# A helical minibinder against an actinomycete herbicide resistance protein

## The starting design

The target is the herbicide Basta/bialophos/Rely 2000/Liberty resistance protein from Actinomycetes, possibly a single domain of it, and the binder is a miniprotein of 65 residues.

Target sequence: MWASIVAVAGTLAGVGLTGFTQQWIERRARRREHDREVRAQVSRLLKAVLRYRELHWLFVQDIRDGQRETREHRVARYRARSEVTEALDELALTTGDRTLLEAASTAAWHAIGLSDITLGPVRRRRFAPGVEARLAAGRGRTRDAHSALREAGHAYRPRR

Starting binder sequence: SSSEEAIERFILQELLRYAAETGASDEELARRLRELARKYGVEYTPSFGRYMVYRVRFRLWESED

The two are predicted to dock like this:
Amino acid sequence: MWASIVAVAGTLAGVGLTGFTQQWIERRARRREHDREVRAQVSRLLKAVLRYRELHWLFVQDIRDGQRETREHRVARYRARSEVTEALDELALTTGDRTLLEAASTAAWHAIGLSDITLGPVRRRRFAPGVEARLAAGRGRTRDAHSALREAGHAYRPRR
Amino acid sequence: SSSEEAIERFILQELLRYAAETGASDEELARRLRELARKYGVEYTPSFGRYMVYRVRFRLWESED
């Protein structure tokens, strides 16, 4: 009688411990996969933001040099803009981390907002001083936001 | 094509390393770019040269204080 009770209790305890341990391992594995996915989406967004900032800068330099934007360059620039919003949206669907999403949104919208700077005529490879000041401010603002997003991505710690 | 994009990325990375290590001028960057383009079978045009040098200058500025 006692041997049978001990055997049943040991079997039930072993099954329960094994089940709990397996669930714990699986939850940790899923959390690590989620964290990798969030970090991958941040990396994708950083690349998209940098690419759009670069193409906008190249567009501005071409205009200073008296060049017309080709259809191919315009398509590439607008495609890069779309990739920024797509990456932002995908990150927002992947995580609810408000600090990370705020940094991501700021970086994305400051980069896209570069297109709101009206250029106007060029003389001696320069726009009007007010336009040049706005371009310089936009470059700094987008660089700062990009760096803040990078730092927010590095500091990302899964909660709960 | 994706292989052409990968080669262009590699060339950009090599130019960035060269510029960071040597403080190369735009002319020196263009010369180095011609060497890399020949090595990896990329067509060099003056438009491509100007484009790549501008990309290097933007990326260097991005990494400064």

All structures and binding outcomes described here are computed rather than measured.

The binder meets a largely helical site through its third helix. At one end, binder Arg50 forms salt bridges with target Asp62 and Asp65. Binder Tyr51 rests on target Leu58, while binder Tyr54 lies against target Trp57, Leu58 and Gln61 and hydrogen-bonds to target Asp65.

In the middle, binder Arg55 and Arg59 both pair with target Glu54, and binder Phe58 sits against target Leu50, Arg53, Glu54 and Trp57. At the far end, binder Glu62 pairs with target Arg53, and binder Trp61 leans on target Arg139 and Arg143. Binder Glu64, in the tail, also reaches target Arg143 through a backbone hydrogen bond.

Each variant is built on, and compared with, the best design so far, called the incumbent.

## Tyr51Trp and Arg55Leu

The takeaway for Tyr51Trp with Arg55Leu is that predicted binding improves. Where the tyrosine meets only target Leu58, the larger indole also reaches target Leu55 and His73 and hydrogen-bonds to target Asp62. Leucine at binder position 55 still lies against target Glu54 and Leu58. It gives up the arginine's salt bridge, but also removes a positive charge from beside target Arg51.

Broader packing and reduced repulsion are both plausible causes, and neither replacement can be credited alone. The pair is carried forward.

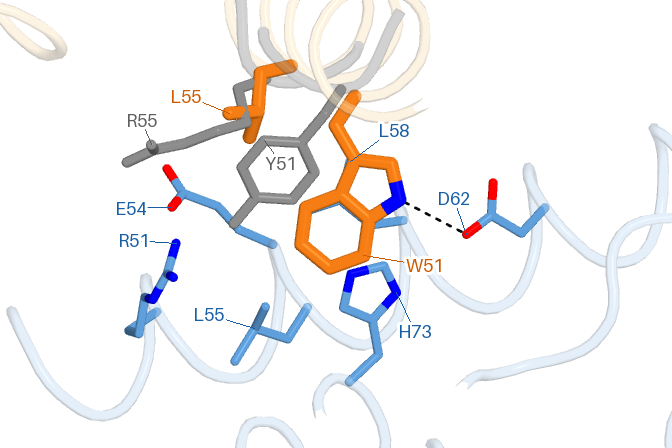
Tyr51Trp and Arg55Leu, with old side chains in gray, new ones in orange, and target Arg51, Glu54, Leu55, Leu58, Asp62 and His73 in blue. Dashes in these pictures mark polar contacts in a single prediction; the discussion ignores those that don't recur across predictions.

## Glu21Arg

For the Glu21Arg variant, the computed verdict is an equivalent binder. This position lies on the binder's first helix, and neither side chain keeps a contact with the target, which probably explains why the charge can be reversed. The incumbent stays.

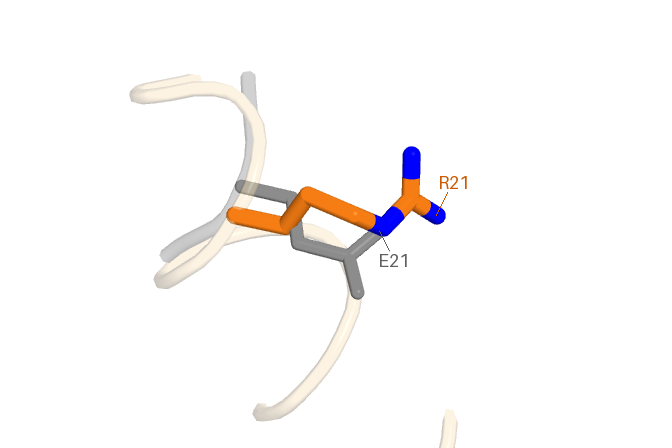
Glu21Arg, with no target residue near enough to draw.

## Arg9Ala

Arg9Ala makes predicted binding no different to speak of. In this incumbent the arginine, also on the first helix, has no lasting partner on the target, and the alanine has none either. The binder keeps Arg9.

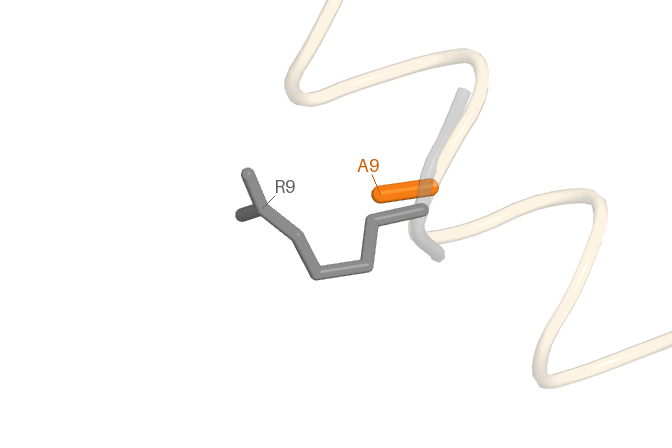
Arg9Ala, with no target residue within drawing range.

## Phe58Leu

Putting Phe58Leu into the binder should make binding much weaker. The incumbent's phenyl ring lies against target Arg53, Glu54 and Trp57, whereas the leucine variant cannot be placed on the target with confidence, so its contacts are unknown. Leucine is hydrophobic but smaller and branched, which suggests that this patch needs the reach and flat face of the ring. Binder Phe58 is retained.

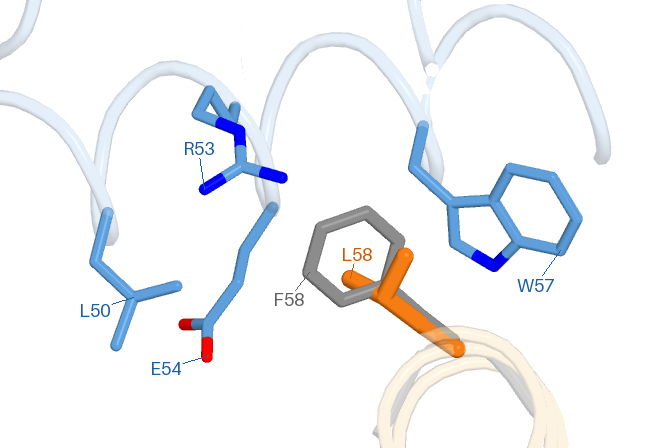
Phe58Leu, with the variant laid onto the incumbent's pose beside target Leu50, Arg53, Glu54 and Trp57.

## Glu64Asp and Asp65Glu

With Glu64Asp and Asp65Glu present, the binder's hold on the target is expected to stay about the same. Both tail positions only graze target Arg143, before and after. The exchange alters side-chain length while preserving charge, a change that a loosely engaged tail can presumably absorb. Neither replacement is kept.

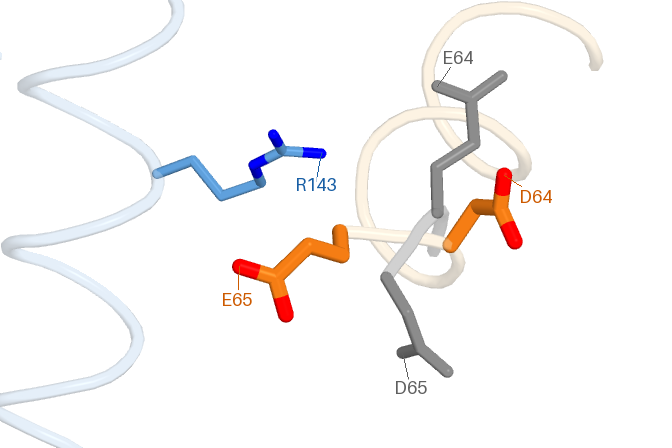
Glu64Asp and Asp65Glu near target Arg143.

## Glu4Arg

Once Glu4Arg is introduced, the design is predicted to become a tighter binder. Neither residue at this first-helix position makes a sustained contact with the target. Elsewhere, binder Tyr54 gains a hydrogen bond to the backbone of target Gln61, and binder Phe58 recovers a contact with target Leu50 that the first variant had lost. The effect seems indirect, and the contacts do not show how it arises. This variant becomes the incumbent.

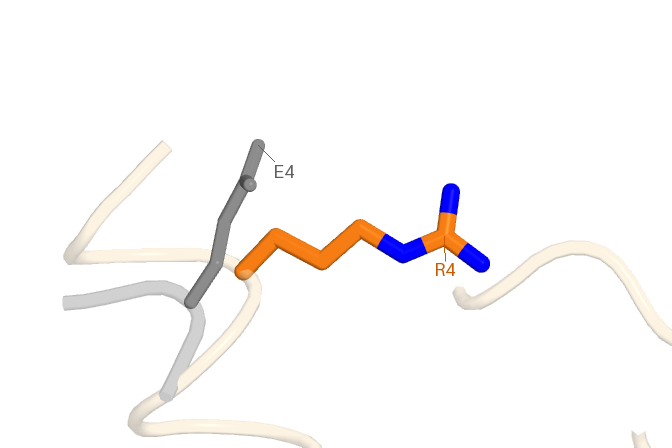
Glu4Arg, with no target residue close enough to appear.

## Gln13Ala

The upshot of Gln13Ala is that modelled binding holds steady. Neither glutamine nor alanine engages the target consistently from this part of the first helix, so the amide appears dispensable. The incumbent is unchanged.

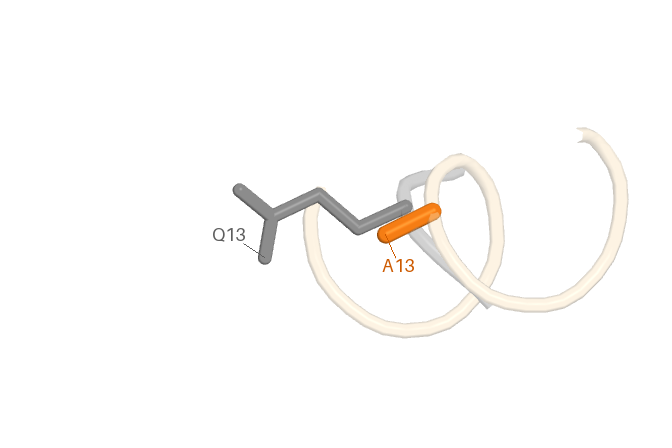
Gln13Ala, with the target too distant to be drawn.

## Arg50Thr

The predicted verdict on the Arg50Thr variant is an impaired binder. The incumbent's arginine forms a salt bridge with target Asp62 and rests against target Gln67, while threonine merely brushes target Asp65. Binder Tyr54 also loses its packing against target Leu58 and Asp62 and its bond to the backbone of target Gln61. A short, neutral side chain probably lacks both the reach and the charge for this acidic end of the site. Binder Arg50 stays.

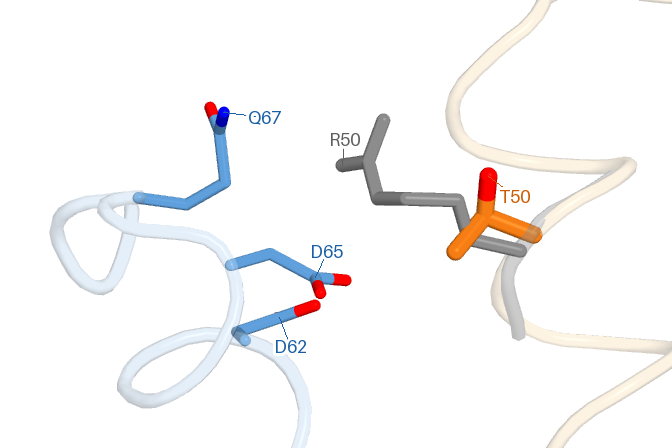
Arg50Thr beside target Asp62, Asp65 and Gln67.

## Arg59Tyr

Arg59Tyr makes predicted binding much stronger. In the incumbent, the arginine offers only a salt bridge to target Glu54. Tyrosine hydrogen-bonds to that same glutamate and packs against both it and target Leu50, apparently covering nonpolar surface without abandoning the polar partner.

Binder Arg9 now forms its own salt bridge with target Glu54, although it also comes near the like charge of target Arg51. A residue that earlier seemed dispensable may thus take over the charge pairing. The replacement is carried forward.

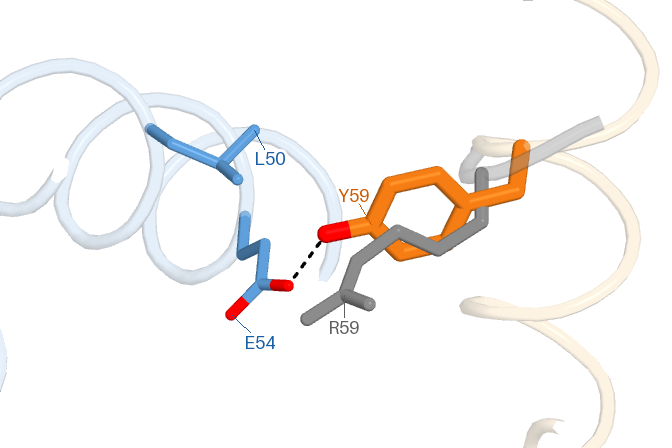
Arg59Tyr beside target Leu50 and Glu54.

## Leu55Met

Adding Leu55Met to the binder should make binding weaker. Methionine touches target Glu54 and Leu58 as leucine does, but binder Arg9 loses its salt bridge to target Glu54, along with its proximity to target Arg51. The longer, more flexible side chain may disturb that neighbouring arrangement. The incumbent keeps its leucine.

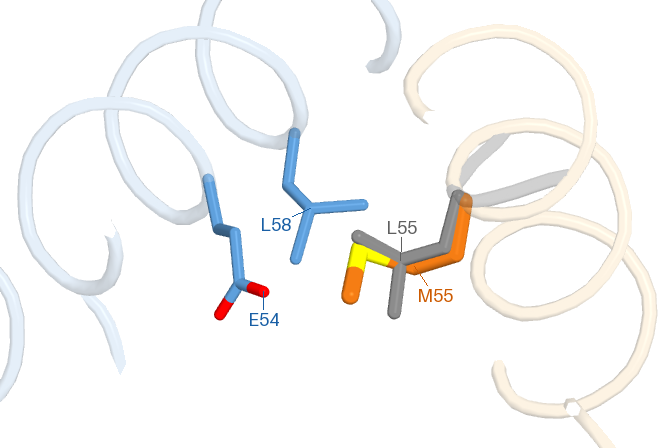
Leu55Met against target Glu54 and Leu58.

## Glu64Gln

With Glu64Gln in place, the binder's grip is expected to remain much as it is. Either residue makes a backbone hydrogen bond with target Arg143, an interaction that need not depend on side-chain charge. The replacement is not adopted.

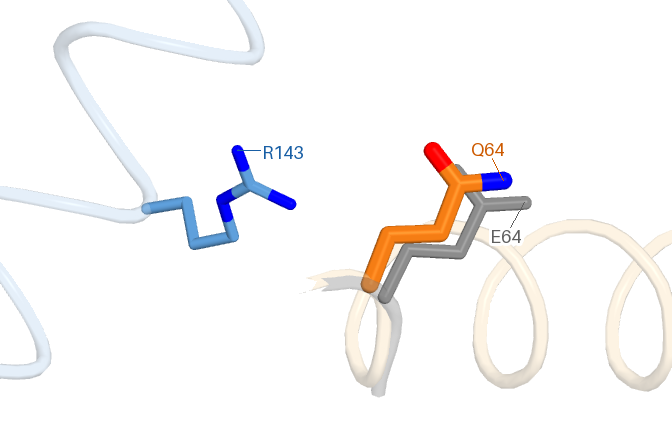
Glu64Gln next to target Arg143.

## Tyr54Asn

Once Tyr54Asn is introduced, the design becomes a weaker binder in the prediction. Asparagine preserves a backbone hydrogen bond with target Trp57 and still touches target Gln61. It loses the tyrosine's packing against target Leu58 and Asp62, as well as the hydrogen bonds to target Asp65 and the Gln61 backbone. The small amide is probably too short to span what the ring and hydroxyl cover together. Binder Tyr54 remains.

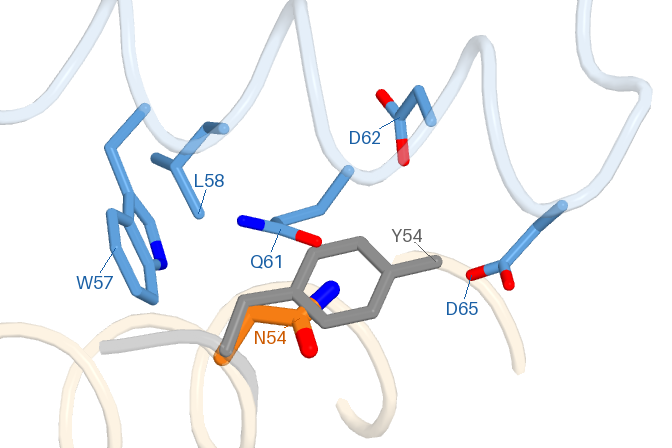
Tyr54Asn among target Trp57, Leu58, Gln61, Asp62 and Asp65.

## Glu62Arg

The takeaway for Glu62Arg is that computed binding deteriorates. The glutamate pairs with target Arg53 and lies against target Arg143, but arginine finds no stable partner, and binder Trp61 loses its backbone hydrogen bond with target Arg143. A positive charge is likely to be repelled by this basic end of the site. The incumbent stands.

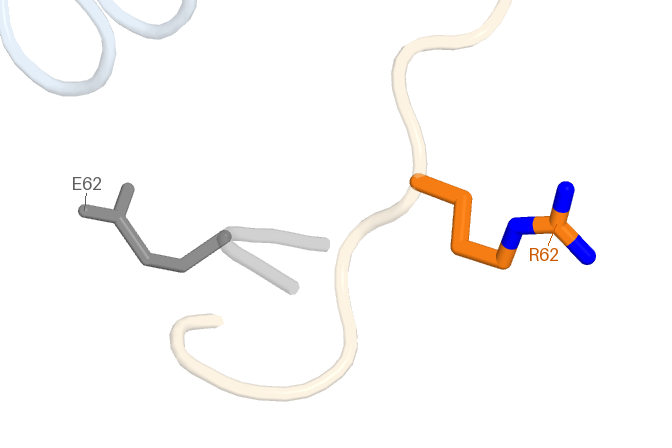
Glu62Arg, with the old binder laid onto the new pose and no target residue near enough to draw.

## Trp51Glu and Trp61Tyr

For the variant combining Trp51Glu and Trp61Tyr, the predicted verdict is a severely impaired binder. Glutamate at binder position 51 still meets target Leu58, but loses target Leu55, His73 and the hydrogen bond to Asp62. Tyrosine at binder position 61 rests on target Trp57, in place of the tryptophan's contacts with target Arg139, Gly140 and Arg143.

Both ends of the interface give up an indole, and the new carboxylate may be unwelcome near target Asp62. The loss cannot be apportioned between the replacements, and neither is kept.

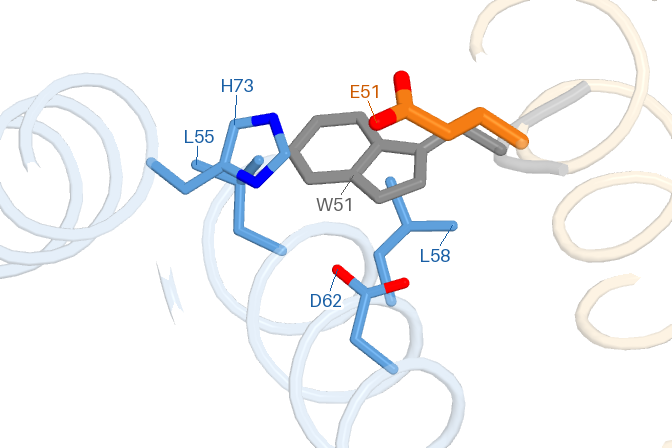
Trp51Glu with target Leu55, Leu58, Asp62 and His73.

## Tyr59Trp

Tyr59Trp makes modelled binding weaker. Like tyrosine, tryptophan lies against target Leu50 and Glu54 and hydrogen-bonds to the glutamate, so the contacts do not explain the decline. The bulkier ring may simply fit less comfortably. Binder Tyr59 is retained.

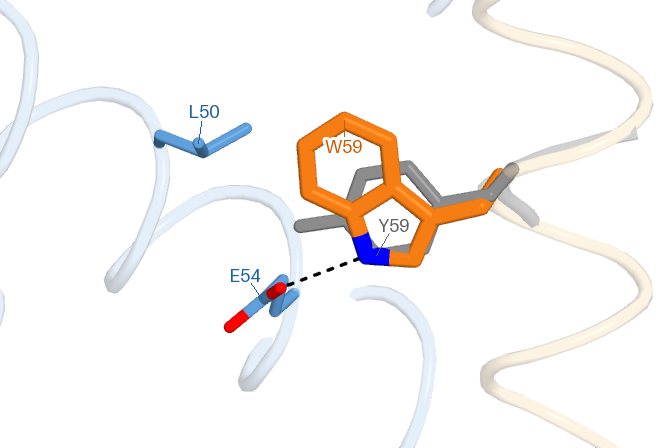
Tyr59Trp against target Leu50 and Glu54.

## Tyr59Lys

Bringing Tyr59Lys into the binder should weaken binding. Lysine forms a salt bridge with target Glu54 but lacks the ring's packing against that residue and target Leu50. Binder Arg9 also loses its own bridge to the glutamate. As with the original arginine, charge pairing from position 59 seems a poor substitute for the fit of tyrosine, and the incumbent stays.

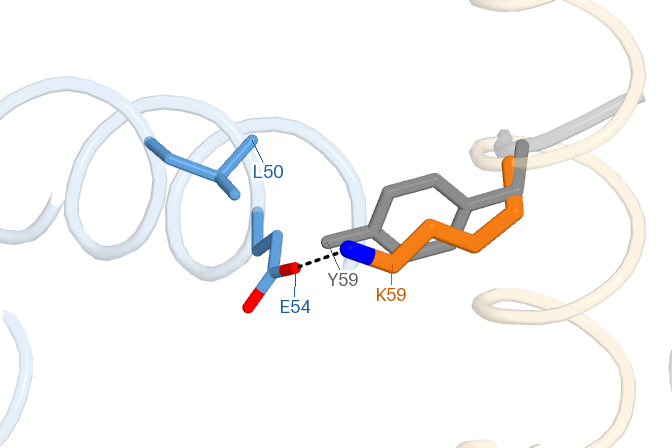
Tyr59Lys near target Leu50 and Glu54.

## Phe58Trp

With Phe58Trp present, the binder's hold on the target is expected to loosen. The indole keeps the phenyl ring's contacts with target Leu50, Arg53 and Trp57 and adds target Glu54. However, binder Trp61 loses its contact with target Gly140 and its backbone hydrogen bond with target Arg143, suggesting that the extra bulk unsettles this neighbour a helical turn away. The replacement is not kept.

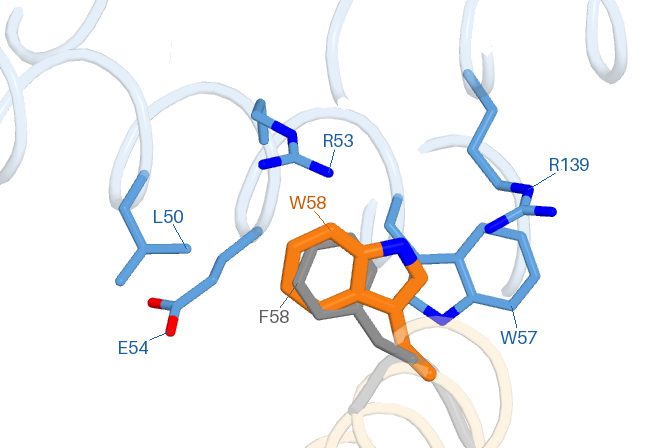
Phe58Trp among target Leu50, Arg53, Glu54, Trp57 and Arg139.

## The final design

The best design overall carries Glu4Arg, Tyr51Trp, Arg55Leu and Arg59Tyr. It is predicted to bind far better than the starting design, and its interface is modelled with confidence.

Final binder sequence: SSSREAIERFILQELLRYAAETGASDEELARRLRELARKYGVEYTPSFGRWMVYLVRFYLWESED

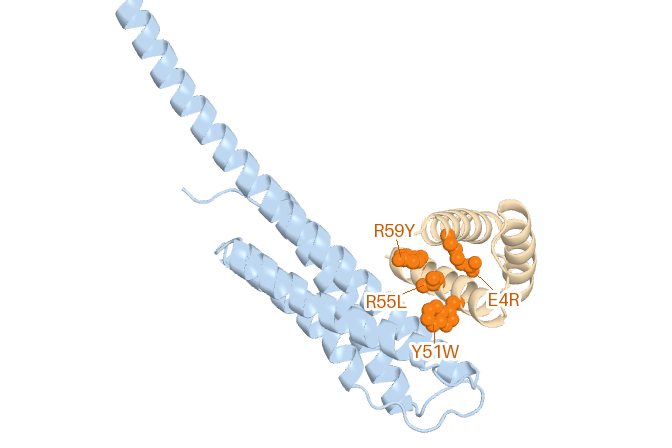
The final complex, with the target in pale blue, the binder in pale orange, and side chains that differ from the start as orange spheres.

## What this target wants from a binder

The predictions favor a helix bearing aromatic side chains of well-matched size. Binder position 58 prefers phenylalanine to tryptophan and, by a wide margin, to leucine. Position 59 prefers tyrosine, which combines packing with a hydrogen bond, to arginine, lysine or tryptophan. Position 54 prefers tyrosine to asparagine, and position 55 leucine to methionine. Tryptophans at binder positions 51 and 61 appear to secure the two ends, although the evidence for each comes only from paired replacements.

Around this core, the predictions favor complementary charge: binder Arg50 facing target Asp62, binder Glu62 facing target Arg53, and perhaps binder Arg9 facing target Glu54 once position 59 is tyrosine. Arginine at binder position 4 is also favored, without a direct contact to explain it. Binder positions 13 and 21 and the tail tolerate the replacements tried. The changes to avoid are shrinking the central rings, enlarging them to tryptophan, and removing or reversing the charges at binder positions 50 and 62.